# Editing a minibinder against a VapC family toxin

The target is a type II toxin-antitoxin system VapC family toxin from a Spirochaetaceae bacterium.

Target sequence: MCVANLEDQRLLLDTHVLLWMLIGSPRMRDSPQRAAIESAAERDALSASAISVWEITAMQHHGVLRFAMPLEQWLEQALDSPGLRMIAIDPQISFAAATLPGDFDGDFADRCIVATARTHNRLLVTADPRIHRYAAHGYLRTIGIGKAER

Starting minibinder: MSGLEGRLDPGLSFNSPAGHEFFDEVYSIFKEVIRNPNATEAQLERALERLRRAFEDYLRVAKDPEEIKAVREIYLDVRGDIEEALRRVRAQ

Computed backbone of the complex, before any changes:
Amino acid sequence: MCVANLEDQRLLLDTHVLLWMLIGSPRMRDSPQRAAIESAAERDALSASAISVWEITAMQHHGVLRFAMPLEQWLEQALDSPGLRMIAIDPQISFAAATLPGDFDGDFADRCIVATARTHNRLLVTADPRIHRYAAHGYLRTIGIGKAER
Amino acid sequence: MSGLEGRLDPGLSFNSPAGHEFFDEVYSIFKEVIRNPNATEAQLERALERLRRAFEDYLRVAKDPEEIKAVREIYLDVRGDIEEALRRVRAQ
Repeated sequence: MCVANLEDQRLLLDTHVLLWMLIGSPRMRDSPQRAAIESAAERDALSASAISVWEITAMQHHGVLRFAMPLEQWLEQALDSPGLRMIAIDPQISFAAATLPGDFDGDFADRCIVATARTHNRLLVTADPRIHRYAAHGYLRTIGIGKAER
Repeated sequence: MSGLEGRLDPGLSFNSPAGHEFFDEVYSIFKEVIRNPNATEAQLERALERLRRAFEDYLRVAKDPEEIKAVREIYLDVRGDIEEALRRVRAQ
């Protein structure tokens, strides 16, 4: 796969990478994949799963994230970001998440994200080594970003 | 970026590079154990140690008192969640 194919790809961000983009994390700013993400956004080919909304909400509930405005308001602004498309969890994705092939040790949200990438044929941008290990068996396409090990 | 990167300044409790590193570790811990109702005693014990080390590493370089206060609050909340889960597992 040549580098030019990355610039033509339709991308799905997992929740951590989505947050890195939205909050301006050094992980995103210093990442070699930043240009591909920017290109995808410019081509309306950048997406995230609706389950990421649930994950961000859960993080705030547990005190992992704190926002200066009500979370609903922050999320509305994030969903209105130019070039970012949210993919809903419809019945097809719900079924796929419940029936993923092989052994996948991700949590419910990871299963939804992986199922979304598989169903919509998206390159999943993730730093999660569990997802990369699953992808190595051929179940989806992934690309790393930022700090790879964890 | 088409105004995506940094567009939402949510007033997060941390802005320093060390603050972002602390958040990344807490995010990992959240995924591994807080969102996992079947987390084992070993996983929970490791998570407490990782959290403690991440907080200590942050404090070693932290400079902004307001950020330190906010990061400490996150540390205490997450620690409390893990300790409660650990108590439940040990009671079984």

Every structure here, and every effect of an edit, is computed rather than measured.

## Trial 1: K31R and I74Y

The binder's Lys31, in helix 2, forms salt bridges with target Glu55, Asp107 and Asp110, while its Ile74, in helix 4, grazes the target's Gly63–Arg66 loop. Judged against the starting design, our first template, the predicted effect on binding is a reduction.

Arg31 loses the Asp107 bridge. Tyr74 hydrogen-bonds to target Val64's backbone, but binder Phe23 loses contact with that valine. Either larger side chain could be disturbing the fit.

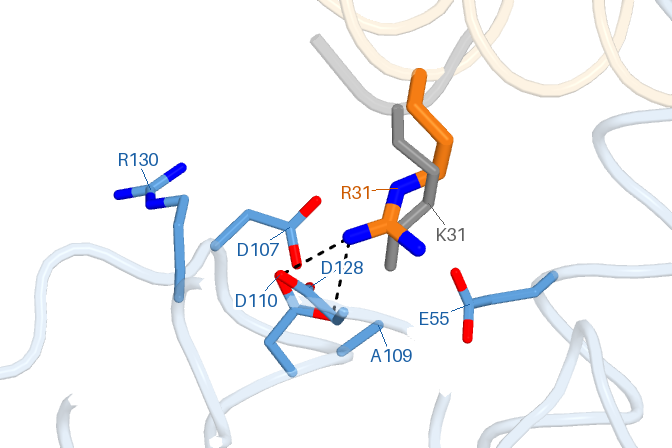
K31R near target Glu55, Asp107 and Asp110, with the old side chain gray, the new one orange and target residues blue. Throughout, dashed lines are the polar contacts of just the one model drawn; some don't hold up in repeat predictions, and the text doesn't count them.

## Trial 2: E73S

In helix 4, binder Glu73 pairs with target Arg66. Here's the takeaway for E73S: predicted binding holds steady. Serine hydrogen-bonds to the same arginine, so a neutral polar partner may suffice. The template keeps Glu73.

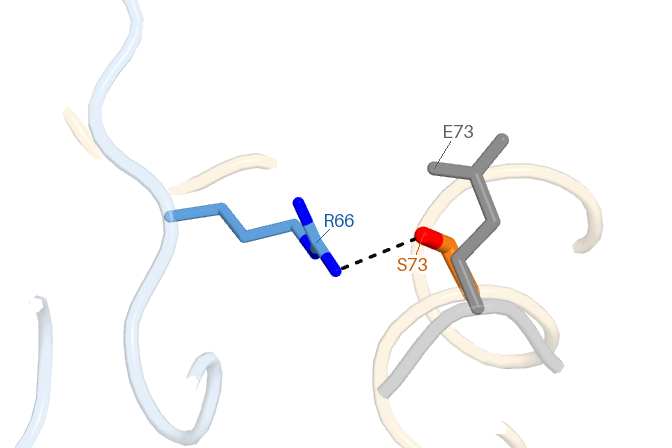
E73S beside target Arg66.

## Trial 3: D24R and E25D

Binder Asp24, in helix 2, hydrogen-bonds to target His16 and Trp20 and forms a salt bridge with Arg27. Its neighbor Glu25 has no lasting target contact. The modelled effect of these edits on binding is detrimental.

Asp25 remains uninvolved, while Arg24 gives up the hydrogen bonds and brings positive charge close to Arg27, making it the likelier cause.

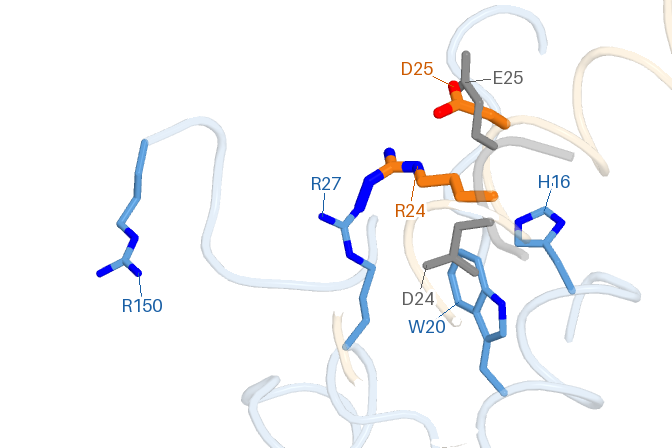
D24R and E25D with target His16, Trp20 and Arg27.

## Trial 4: Y27L and R35Y

Along binder helix 2, Tyr27 rests against target His16 and Met59 and hydrogen-bonds to the His16 backbone. Binder Arg35 lies against target Trp54 and pairs with Glu55 and Asp107. The combination is predicted to be unfavorable for binding.

Both replacements still nestle against the target, and Leu27 also reaches its Leu19. That packing apparently cannot repay the lost hydrogen bond and salt bridges.

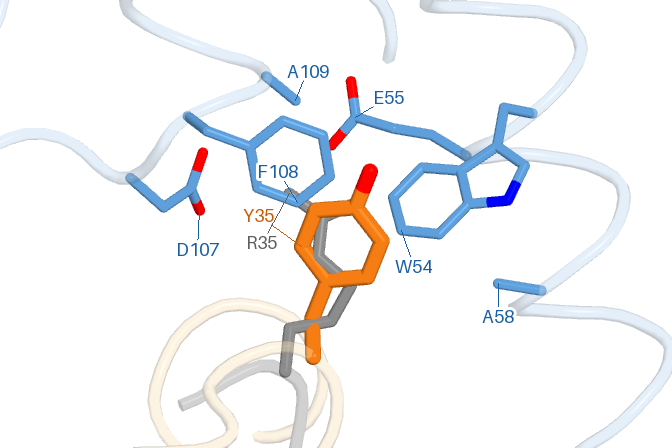
R35Y among target Trp54, Glu55, Ala58 and Asp107.

## Trial 5: Y27H

This time binder Tyr27, the partner of target His16 and Met59, changes alone. Carrying Y27H, the binder is expected to attach less firmly.

Histidine touches both residues but misses the backbone hydrogen bond, and binder Lys31 trades target Glu55 and Asp107 for Asp128. Tyrosine's long reach, which leucine also lacks, may matter here.

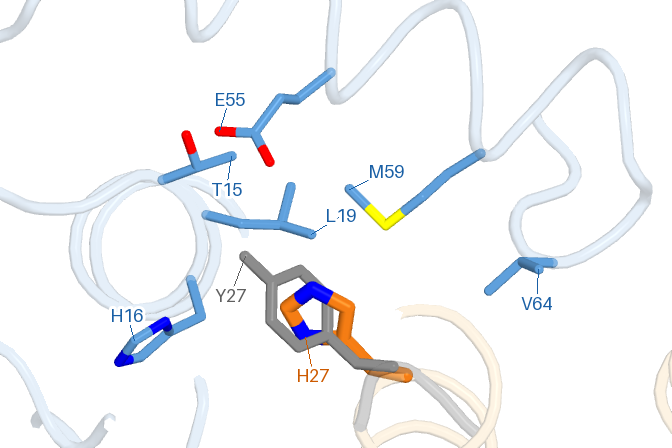
Y27H with target His16, Leu19 and Met59.

## Trial 6: R7K, F23L and I74L

Binder Arg7, in helix 1, hydrogen-bonds to target Gln77's backbone. Binder Phe23, in helix 2, covers target Val64 and Leu65, on the loop that Ile74 skims. The prediction puts these edits down as unfavorable for binding.

Lys7 loses its hold, Leu23 keeps phenylalanine's partners, and Leu74 settles against Val64. The lost hydrogen bond or altered packing could be responsible.

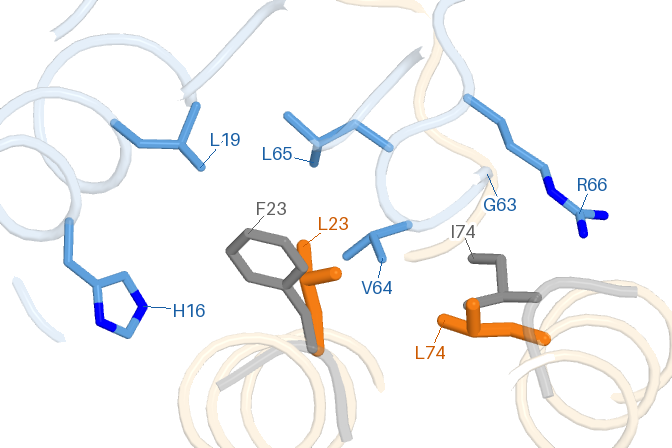
F23L and I74L around target Val64, Leu65 and Arg66.

## Trial 7: K31E and D77P

Binder Lys31 faces the target's acidic patch, and binder Asp77, in helix 4, pairs with target Arg66. Relative to the template, the computed effect is a reduction in binding.

Glu31 puts negative charge near target Glu55, Asp110 and Asp128. Pro77 drops its salt bridge and, lacking a backbone NH, may strain the helix. Both are plausible costs.

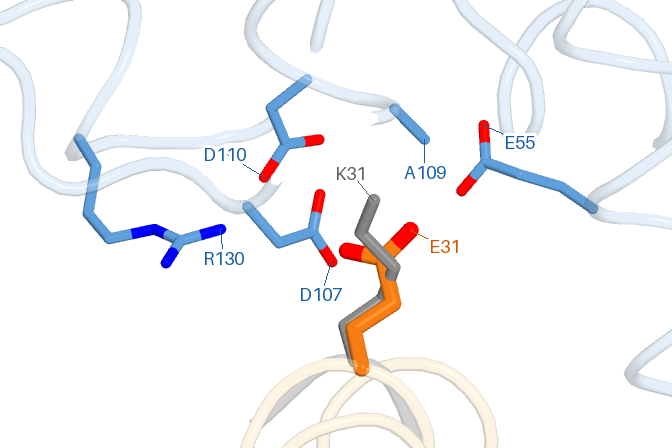
K31E near target Glu55, Asp107 and Asp110.

## Trial 8: F23L

Binder Phe23, which lies over target Val64 and Leu65, now changes by itself. The takeaway is that modelled binding stays about the same.

Leucine preserves both contacts, so an aromatic ring seems unnecessary, and this edit alone does not explain trial 6. The template retains Phe23.

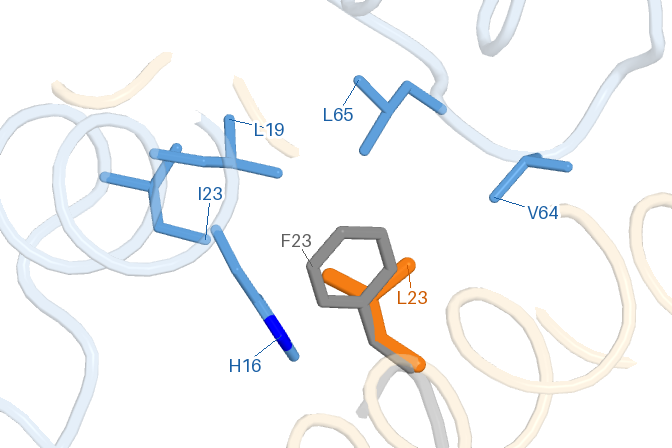
F23L with target Leu19, Val64 and Leu65.

## Trial 9: L4F and R7D

Leu4, in the binder's opening loop, touches target Met21 and Ala41, while binder Arg7 bonds to target Gln77's backbone. The predicted effect on binding is neutral, and the template stands.

Phe4 keeps only Met21, and Asp7 has no steady partner. Arginine's hydrogen bond thus looks dispensable, which tentatively points to I74L in trial 6.

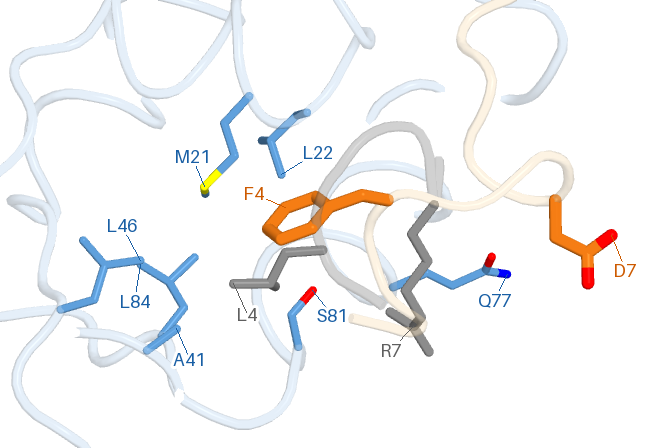
L4F and R7D with target Met21, Ala41 and Gln77.

## Trial 10: S13A and D24K

Ser13, in a binder loop, brushes target Arg66, and binder Asp24 engages target His16, Trp20 and Arg27. Together the edits are unfavorable for predicted binding.

Ala13 gains a backbone hydrogen bond with Arg66, but Lys24 loses aspartate's bonds and confronts Arg27. As in trial 3, a positive charge seems poorly suited here.

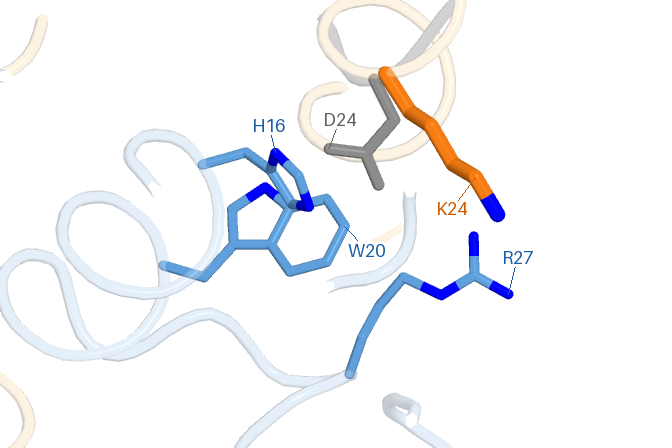
D24K beside target His16, Trp20 and Arg27.

## Trial 11: F30W and D81L

Binder Phe30, in helix 2, sits against target Ala58, Met59, His62 and Val64. From binder helix 4, Asp81 hydrogen-bonds to that histidine. With these edits, the binder is expected to attach more firmly, and both enter the template.

Trp30 spreads a larger ring over the same residues, and Leu81 leans on His62. Fuller nonpolar coverage may explain the gain, though neither edit is tested alone.

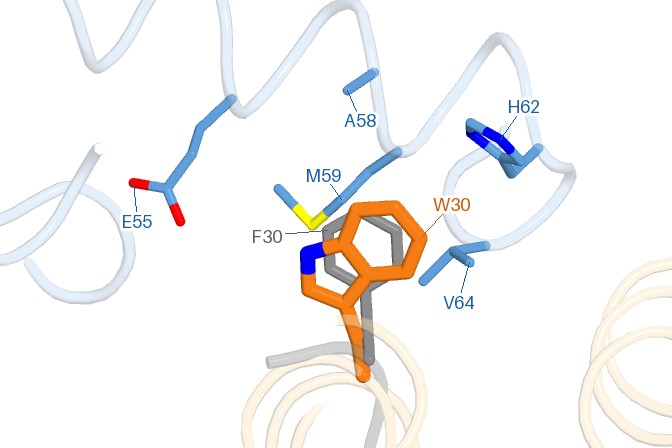
F30W against target Ala58, Met59, His62 and Val64.

## Trial 12: E5L

In the binder's opening loop, Glu5 pairs with target Arg34 but lies near the like-charged Glu38. E5L goes down as having essentially no effect on predicted binding.

Leucine instead meets target Met21, Gly24 and Arg29, perhaps an even exchange of charge interactions for packing. The template is unchanged.

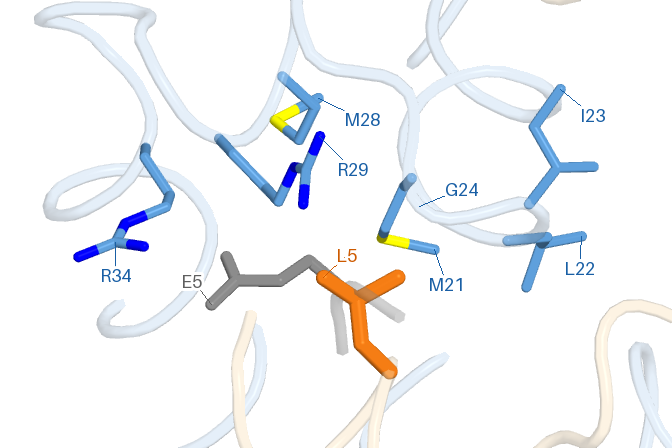
E5L with target Met21, Gly24, Arg29 and Arg34.

## Trial 13: W30Y and R35H

Binder Trp30 covers the target patch around Ala58 and Met59, while binder Arg35 touches target Trp54 and pairs with Asp107. Against the template, the result is a reduction in predicted binding.

Tyr30 hydrogen-bonds to target His62 but leaves Ala58, and His35 keeps Trp54 without the salt bridge. Reduced coverage, lost charge pairing or both could explain this.

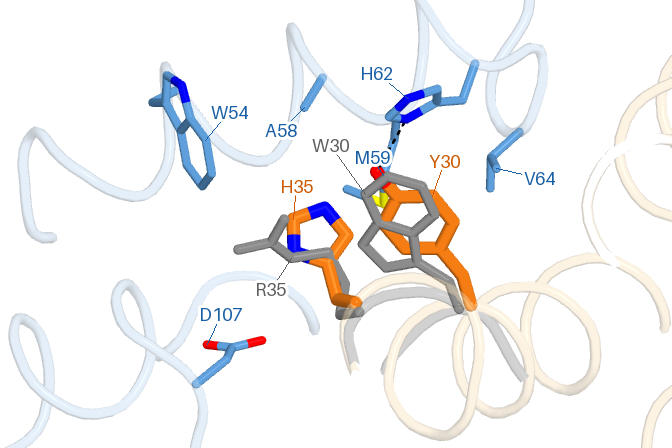
W30Y and R35H with target Trp54, Ala58, His62 and Asp107.

## Trial 14: P10M

Pro10, in binder helix 1, touches target Ile23, and its backbone hydrogen-bonds to target Trp74. Here's the takeaway: computed binding improves, so P10M joins the template.

Met10 only grazes target Ala68, which hardly explains the gain. Removing proline may let the nearby backbone adjust, since binder Glu5 and Arg7 gain backbone hydrogen bonds to target Glu38 and Leu22, respectively.

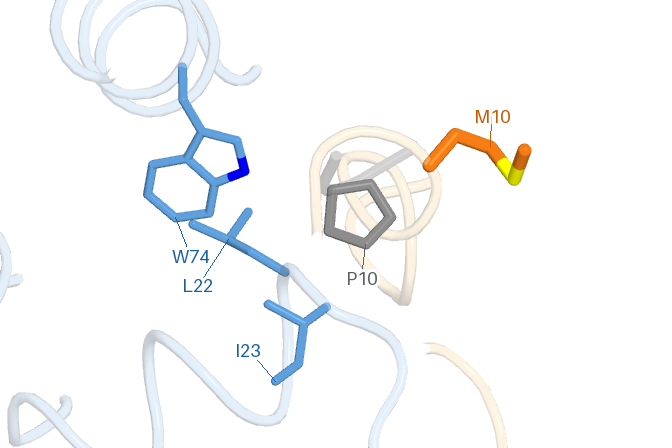
P10M near target Leu22, Ile23 and Trp74.

## Trial 15: L8M and D77Y

Binder Leu8, in helix 1, tucks against target Trp74, Gln77 and Ala78 and bonds to Leu22 backbone to backbone. Binder Asp77 touches target Gly63 and pairs with Arg66. The modelled effect on binding is detrimental.

Met8 keeps and extends leucine's contacts, whereas Tyr77 rests on target His62 and Gly63 without the salt bridge. That loss, shared with trial 7, is a possible cause.

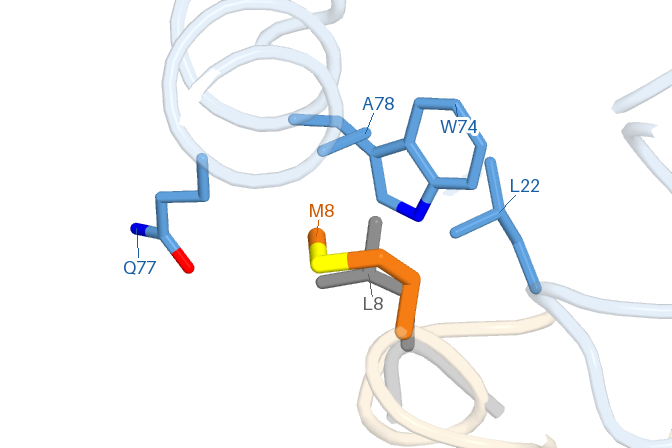
L8M among target Leu22, Trp74, Gln77 and Ala78.

## Trial 16: E5L, S28D and I74T

Binder Glu5 now lies against target Met21 and Arg29 while pairing with Arg34. Ser28, in binder helix 2, has no steady partner, and binder Ile74 touches target Val64 and Arg66. The combination is predicted to be favorable for binding and is carried forward.

Leu5 fits against target Met21, Met28, Arg29 and Arg34, and Asp28 just reaches target His16. Thr74 keeps Val64 while hydrogen-bonding to target Arg66 and the Gly63 backbone. Since E5L was neutral on an earlier template, threonine's bonds are an appealing explanation, but an unproven one.

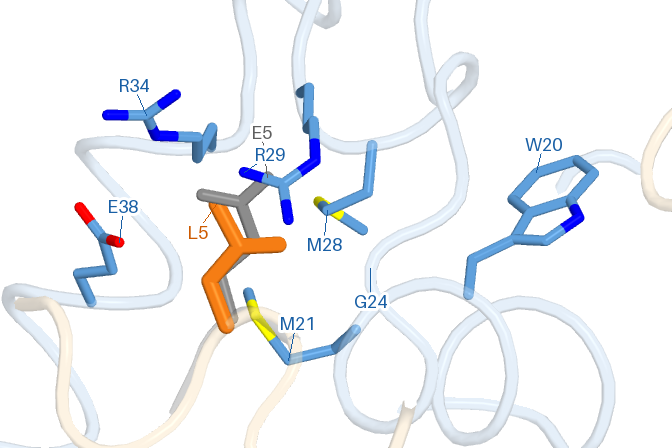
E5L with target Met21, Met28, Arg29 and Arg34.

## The final design

The best design carries E5L, P10M, S28D, F30W, I74T and D81L. Its predicted binding is far better than the starting design's, and its interface is modelled with confidence.

Final sequence: MSGLLGRLDMGLSFNSPAGHEFFDEVYDIWKEVIRNPNATEAQLERALERLRRAFEDYLRVAKDPEEIKAVRETYLDVRGLIEEALRRVRAQ

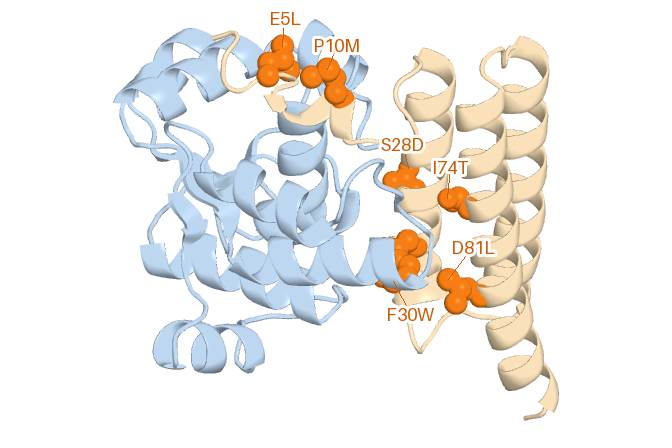
The final complex, with the target pale blue, the binder pale orange and side chains that differ from the start as orange spheres.

## What this target wants from a binder

The predictions favor a binder helix 2 with matched charges: Asp24 for target His16, Trp20 and Arg27, and Lys31 and Arg35 for the acidic patch around target Asp107. They also favor tyrosine at binder position 27 and Trp30 together with Leu81 around target His62. Position 23 accepts phenylalanine or leucine.

On binder helix 4, the favored design offers small, polar Thr74 and acidic Asp77 to the target's Gly63–Arg66 loop. Near the binder's N-terminus, backbone hydrogen bonds and nonpolar packing appear to carry the contact, with methionine preferred over proline at position 10.

The predictions discourage positive charge at binder position 24, negative charge at 31, shorter side chains at 27, and giving up the salt bridges at 35 and 77. Apart from Y27H, those warnings come from combined edits and remain inferences.